Q: The target is the DUF4065 domain-containing protein from Methanobrevibacter: MSFKLSAKDFVLLLLNSDNQKPIKGNLFIQKEMFLIVEEVWPELKEELQFKAYDYGPYSHVLVNILKELCKDFLVNFEDSEGNIYSITKQGQMYLEDIEFPEGIEKKVNNLKVGSNKLGYKGLLRYVYFSYPEFTINSKIKDEVLGE

The starting minibinder is: MEEAYRRLEEASESPDGVAPFDPDLRELLENNSFIKNKRYGTYAAQLPNGDAVIVRATEDRVTILSVVRQ

Co-folded model of the target and the binder:
Amino acid sequence: MSFKLSAKDFVLLLLNSDNQKPIKGNLFIQKEMFLIVEEVWPELKEELQFKAYDYGPYSHVLVNILKELCKDFLVNFEDSEGNIYSITKQGQMYLEDIEFPEGIEKKVNNLKVGSNKLGYKGLLRYVYFSYPEFTINSKIKDEVLGE
Amino acid sequence: MEEAYRRLEEASESPDGVAPFDPDLRELLENNSFIKNKRYGTYAAQLPNGDAVIVRATEDRVTILSVVRQ
């Protein structure tokens, strides 16, 4: 029997990873969750329904999930300096009741650390190099893949 | 393994951005990358000097696609 984990569970895990550093930017968290789907927990693919949009892979379902997590006080959202997401104490308590398979928490942590070291431009370049099928509608492909 | 890191760092600084893809470099990328896509052979890893790199590995070479200075 595989673990029954949801996109909400992985959003909370991501926000709790790397010493709970906040994630700045709607597009940044979109690309991090996309990589979780493709490289960590493929079973999220049906739930999140990432599609190729004008800035690469994007999930409208994830937008709604983030809003729900905020409504439930599990995630904090701050718009004054960009779109900044962070986990709350309640979100941390929720996460304590969730069992992740061995190695998954480390993979998500490494993904978050690596994404932060790449920055948004680097992360987007990685996504475009690694998932060309998600770049077919991109309005910025040449800019991203160039210098 | 430390020799493989050195070769990757040297490639990141060269105009061609290419190194041979041998067993030691394969092991380094498989075990030490932050994120990887085996289908297209892309990896993101940190160099000893602290920089992050995005590389593409084929059967015989590693090509530096991006270097992000820290």

A: All structures and binding effects here are computational predictions, not experimental measurements.

Q: Is the N37L mutant predicted to bind more tightly than the starting design?

A: No, far more weakly. Asn37, in the binder's second strand, hydrogen-bonds to the target's Tyr126, Ser130 and Tyr131. Leucine's side chain cannot form hydrogen bonds, which may explain why the mutant finds no reliable binding position.

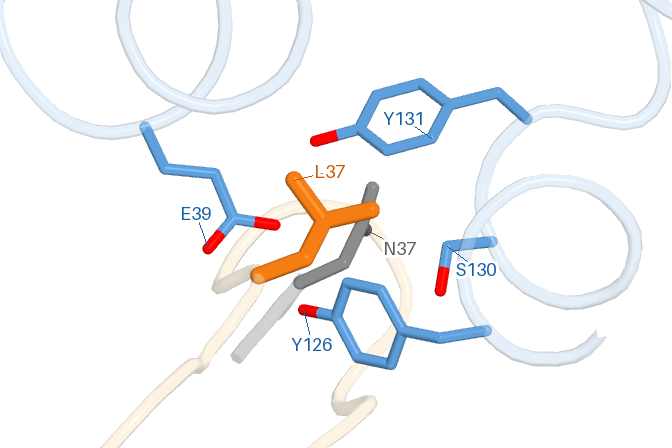
N37L near the target's Tyr126, Ser130 and Tyr131, with the old side chain gray, the new one orange and target residues blue. The close-ups each come from a single predicted structure, whose polar contacts are dashed; the discussion ignores those that don't recur across predictions.

Q: True or false: A44V and the starting design are predicted to bind about equally?

A: False; the mutant binds better in the model and becomes the current lead. Ala44, in the binder's third strand, touches the target's Tyr126, while valine also reaches Leu118. Its extra nonpolar bulk probably fills a gap, although the binder's Lys36 loses its backbone hydrogen bonds.

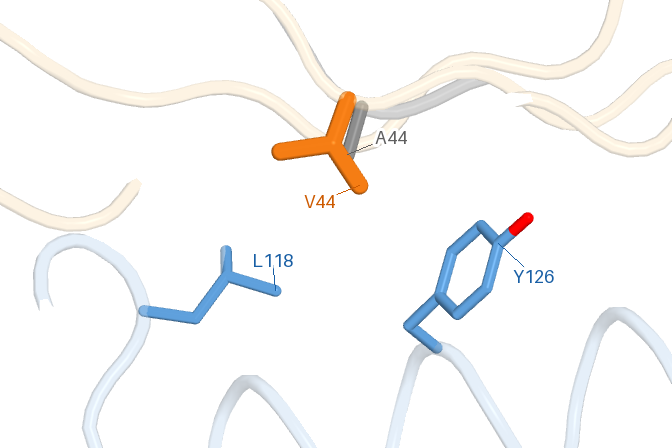
A44V beside the target's Leu118 and Tyr126.

Q: Do V44P, A52V and R56H together improve predicted affinity over the current lead?

A: No, it is far poorer, with no dependable docking. Proline can disrupt a strand, and histidine may be too short to keep the binder's Arg56 bonded to the backbone of target Phe129. The binder's Ala52, near target Lys117, changes too, so no single cause emerges.

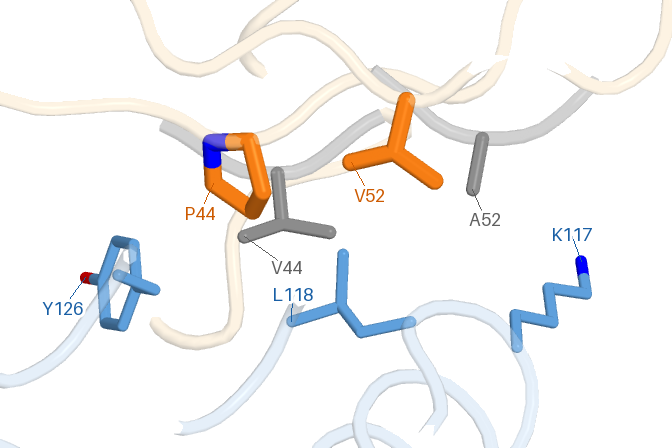
V44P and A52V near the target's Lys117, Leu118 and Tyr126.

Q: Where does Y40E with L65I and Q70V stand relative to the current lead?

A: Behind it in predicted binding. The binder's loop residue Tyr40 touches the target's Ser130 and Pro132 and hydrogen-bonds to Glu133. Glutamate keeps only Ser130 and may be repelled by Glu133. The binder's Ile65 preserves leucine's contacts, but its Val70 loses target Lys117, so the cost may be shared.

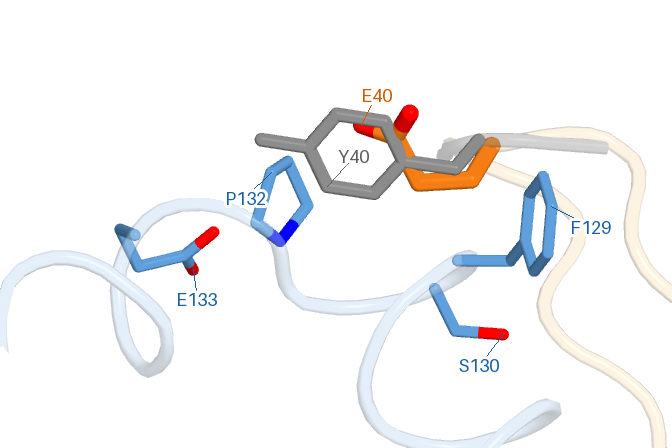
Y40E near the target's Ser130, Pro132 and Glu133.

Q: Is Y40R expected to bind more tightly than the current lead?

A: Yes, and it takes over. Arginine keeps tyrosine's contacts with the target's Ser130 and Pro132 and turns the hydrogen bond with Glu133 into a salt bridge. Pairing opposite charges is the likely benefit.

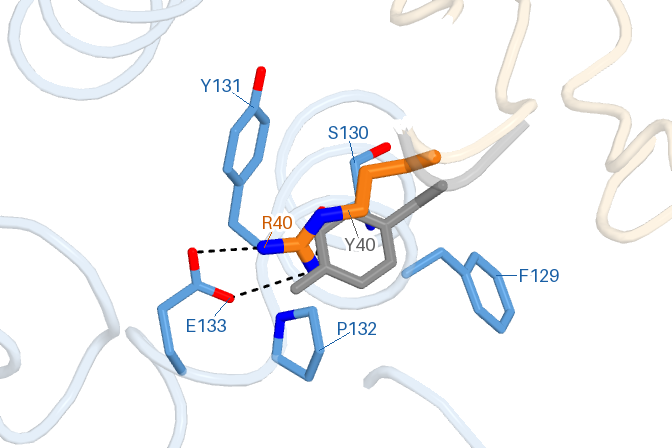
Y40R beside the target's Ser130, Pro132 and Glu133.

Q: True or false: a mutant with I35V, N37M and S66D matches the current lead in predicted binding?

A: False; it is predicted to bind far worse and has no convincing placement. Valine shortens the binder's Ile35, which meets the target's Leu35, Gly114 and Tyr126. The other replacements alter hydrogen-bonding partners of target Tyr131 and Arg125. Aspartate might seem to suit that arginine, but its own effect cannot be separated.

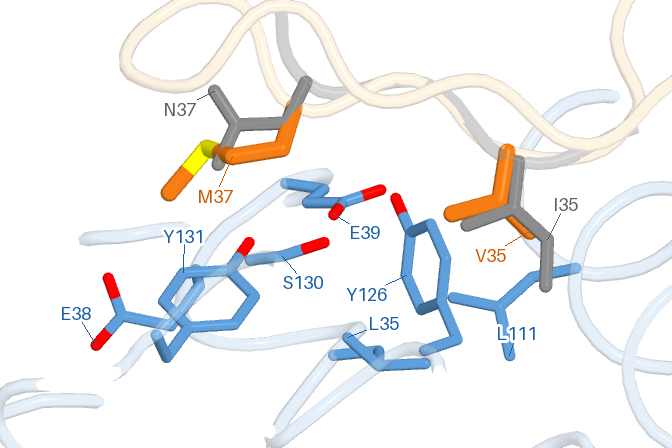
I35V and N37M near the target's Leu35, Tyr126 and Tyr131.

Q: Does F34I with L65H give better computed affinity than the current lead?

A: No, far poorer, and the contacts do not explain it. The binder's Ile34 still meets the target's Asn110, Val113, Gly114 and Lys117, and its His65 still meets Arg125 and Phe129. Losing a broad ring at one site or adding polarity at the other might matter.

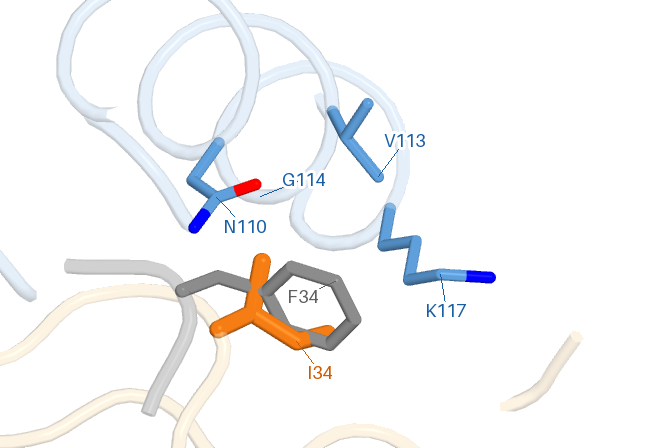
F34I against the target's Asn110, Val113, Gly114 and Lys117.

Q: Where does K36I with V44H fall relative to the current lead?

A: Far behind in predicted binding, without a trustworthy bound arrangement. The binder's Lys36 only grazes the target, whereas its Val44 nestles against target Leu118 and Tyr126. Larger, more polar histidine probably fits poorly there, though neither replacement is isolated.

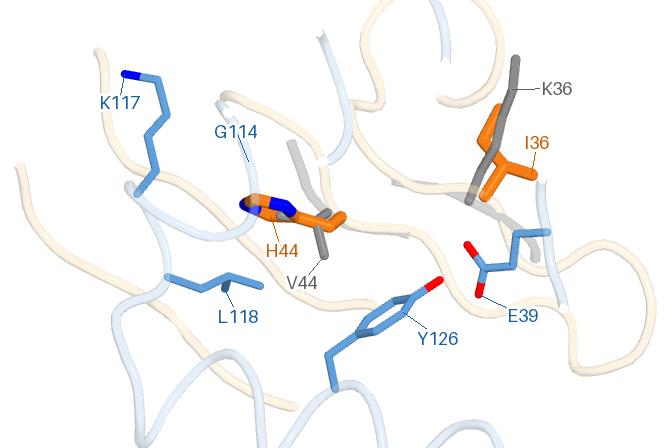
V44H and K36I near the target's Glu39, Leu118 and Tyr126.

Q: With F34L, K36V and N37K, is binding predicted to be tighter than the current lead's?

A: No, weaker. In the binder, Leu34 keeps phenylalanine's partners and Val36 remains marginal. Its Lys37 bonds through the backbone to target Tyr126 and rests against Ser130 and Tyr131, but lacks asparagine's hydrogen bond to Tyr131. That loss may contribute.

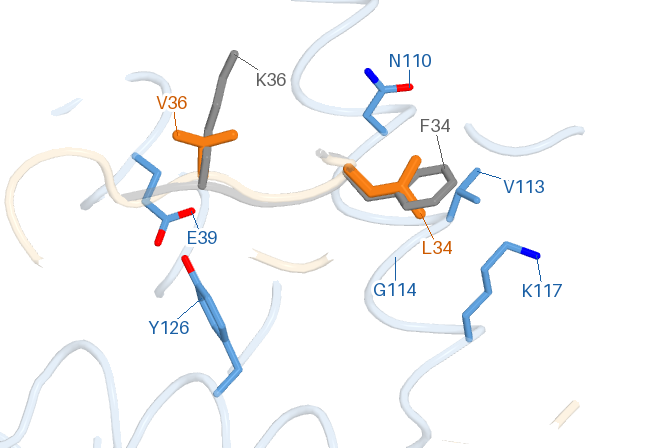
F34L and K36V near the target's Glu39, Val113, Lys117 and Tyr126.

Q: True or false: Y5R with I35L leaves predicted binding about equal to the current lead's?

A: False; modelled binding improves, and both replacements carry forward. Position 5, in the binder's first helix, makes no lasting target contact either way. Leucine at 35 keeps the target's Leu35 and Tyr126 and trades Gly114 for Leu111, while the binder's Lys36 regains backbone bonds to target Glu39 and Tyr126. A better-seated strand is plausible, but Y5R could contribute.

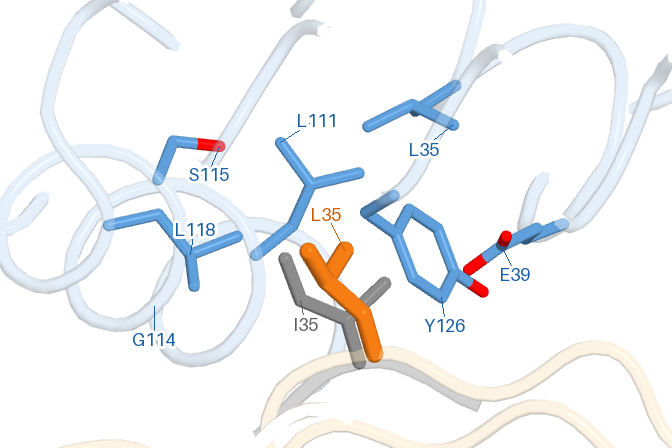
I35L among the target's Leu35, Leu111 and Tyr126.

Q: Does F34G offer better predicted affinity than the current lead?

A: No, far poorer. The binder's Phe34 covers the target's Val113, Gly114 and Lys117, while glycine merely brushes Asn110 and Leu111. Removing the side chain probably exposes this helical surface and loosens the binder's strand.

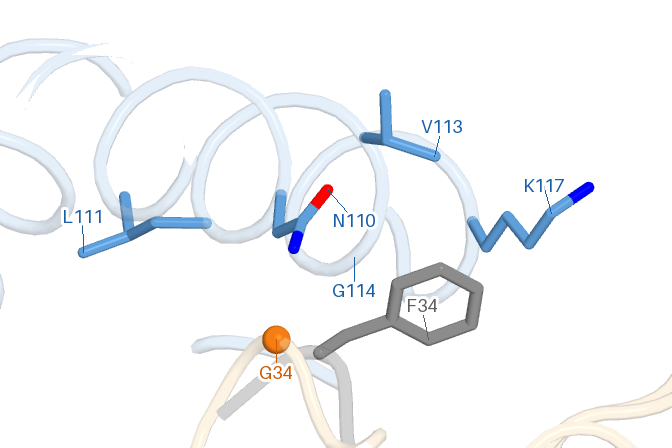
F34G near the target's Val113, Gly114 and Lys117.

Q: How does F34Y with A52L and E59K compare with the current lead?

A: It is ahead in predicted binding and becomes the current lead. Tyrosine keeps the ring's contacts and adds target Asn110. In the binder's fourth strand, Leu52 settles against the target's Lys117 and Leu118, which alanine scarcely reached. Its loop position 59 has no steady target partner before or after. Fuller packing may help, but no replacement earns the credit alone.

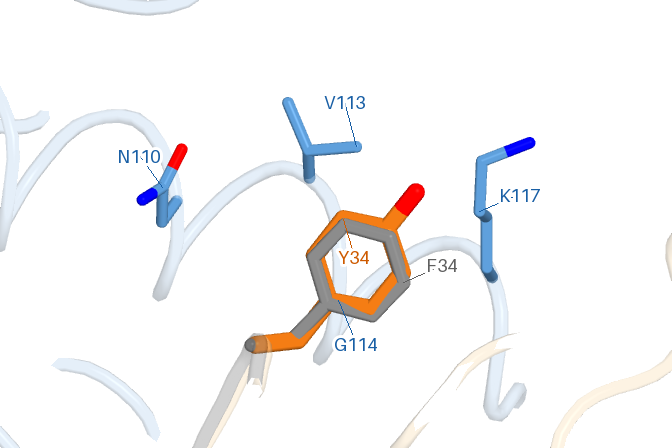
F34Y against the target's Asn110, Val113, Gly114 and Lys117.

Q: Is R40N predicted to bind more tightly than the current lead?

A: No, more weakly. Asparagine hydrogen-bonds to the backbone of the target's Phe129 and Ser130 but gives up Pro132 and the Glu133 salt bridge. The new bonds apparently cannot make up for arginine's reach and charge.

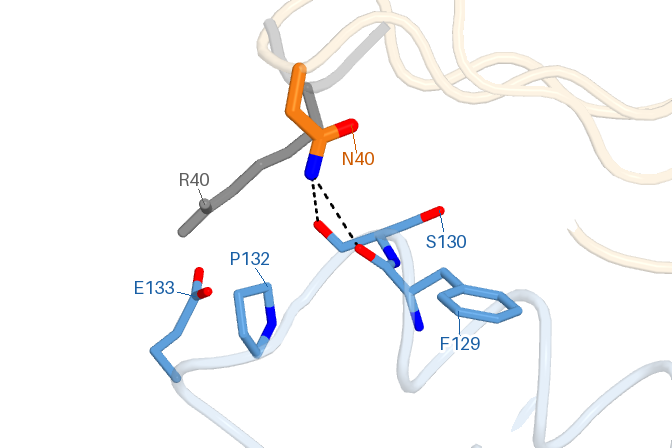
R40N near the target's Phe129, Ser130, Pro132 and Glu133.

Q: True or false: Y43M and the current lead are expected to bind about equally?

A: False; computed binding is worse. Either residue at this third-strand position only skims the target's Tyr126. However, the binder's neighboring Thr42 loses target Phe129 and its hydrogen bond to Ser130, touching Tyr126 instead, which suggests an indirect effect.

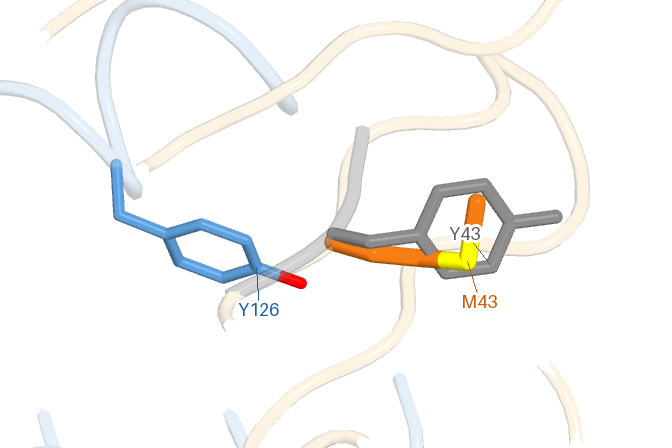
Y43M near the target's Tyr126.

Q: Do L35M, R40N and Q70R yield better predicted affinity than the current lead?

A: No, poorer. The binder's Met35 adds the target's Gly114, Ser115 and Leu118 but loses Leu111. Its Asn40 again forfeits the salt bridge, and its terminal Arg70 drops glutamine's bond to the backbone of target Lys117. Since R40N alone lowers predicted binding, the other replacements are hard to judge.

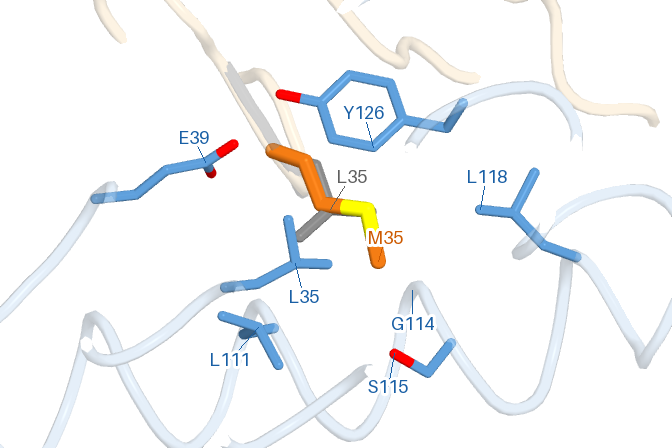
L35M among the target's Leu35, Leu111, Leu118 and Tyr126.

Q: Where does S66K stand relative to the current lead?

A: Far behind in predicted binding, with no credible docked position. Ser66, in the binder's fifth strand, hydrogen-bonds to the target's Arg125. A long, positive lysine probably crowds or repels that arginine.

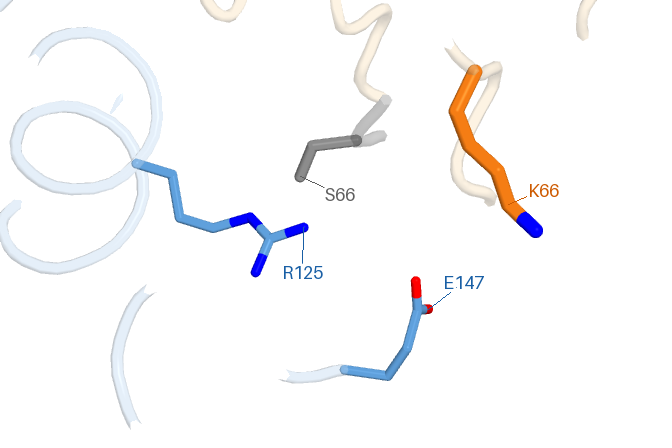
S66K laid onto the earlier design's pose, near the target's Arg125 and Glu147.

Q: Which design is best overall?

A: The one carrying Y5R, F34Y, I35L, Y40R, A44V, A52L and E59K, which is predicted to bind far better than the start: MEEARRRLEEASESPDGVAPFDPDLRELLENNSYLKNKRRGTYVAQLPNGDLVIVRATKDRVTILSVVRQ

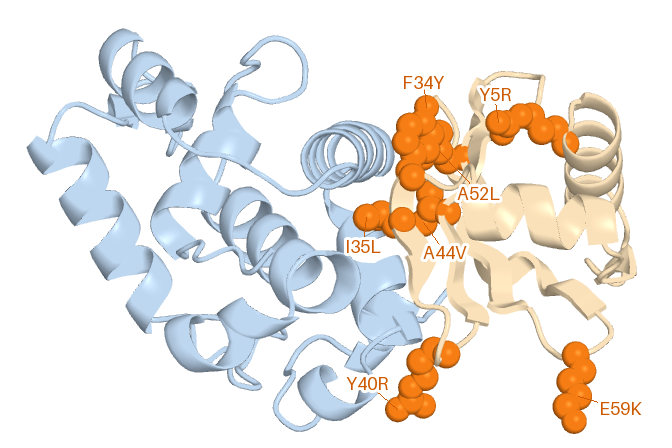
The final complex, with the target pale blue, the binder pale orange and side chains that differ from the start as orange spheres.

Q: What does this target want from a binder?

A: The predictions favor strands that lay nonpolar side chains against the target's helical surface around Leu111, Leu118 and Tyr126. On the binder, that means an aromatic ring at 34, valine at 44 and, on evidence from combined replacements, leucines at 35 and 52. The binder's Ile54, Leu65 and Val68 extend this surface.

Around it, the models favor polar partners: binder Asn37 for target Ser130 and Tyr131, Arg40 for Glu133, and Ser66 for Arg125. The binder's Thr42, Arg56 and Gln70 add hydrogen bonds, and its Tyr43 seems worth keeping despite little direct contact.

They disfavor glycine at binder position 34, leucine at 37, asparagine at 40, methionine at 43 and lysine at 66. Glutamate at 40 and proline or histidine at 44 also look risky, though they appear only alongside other replacements.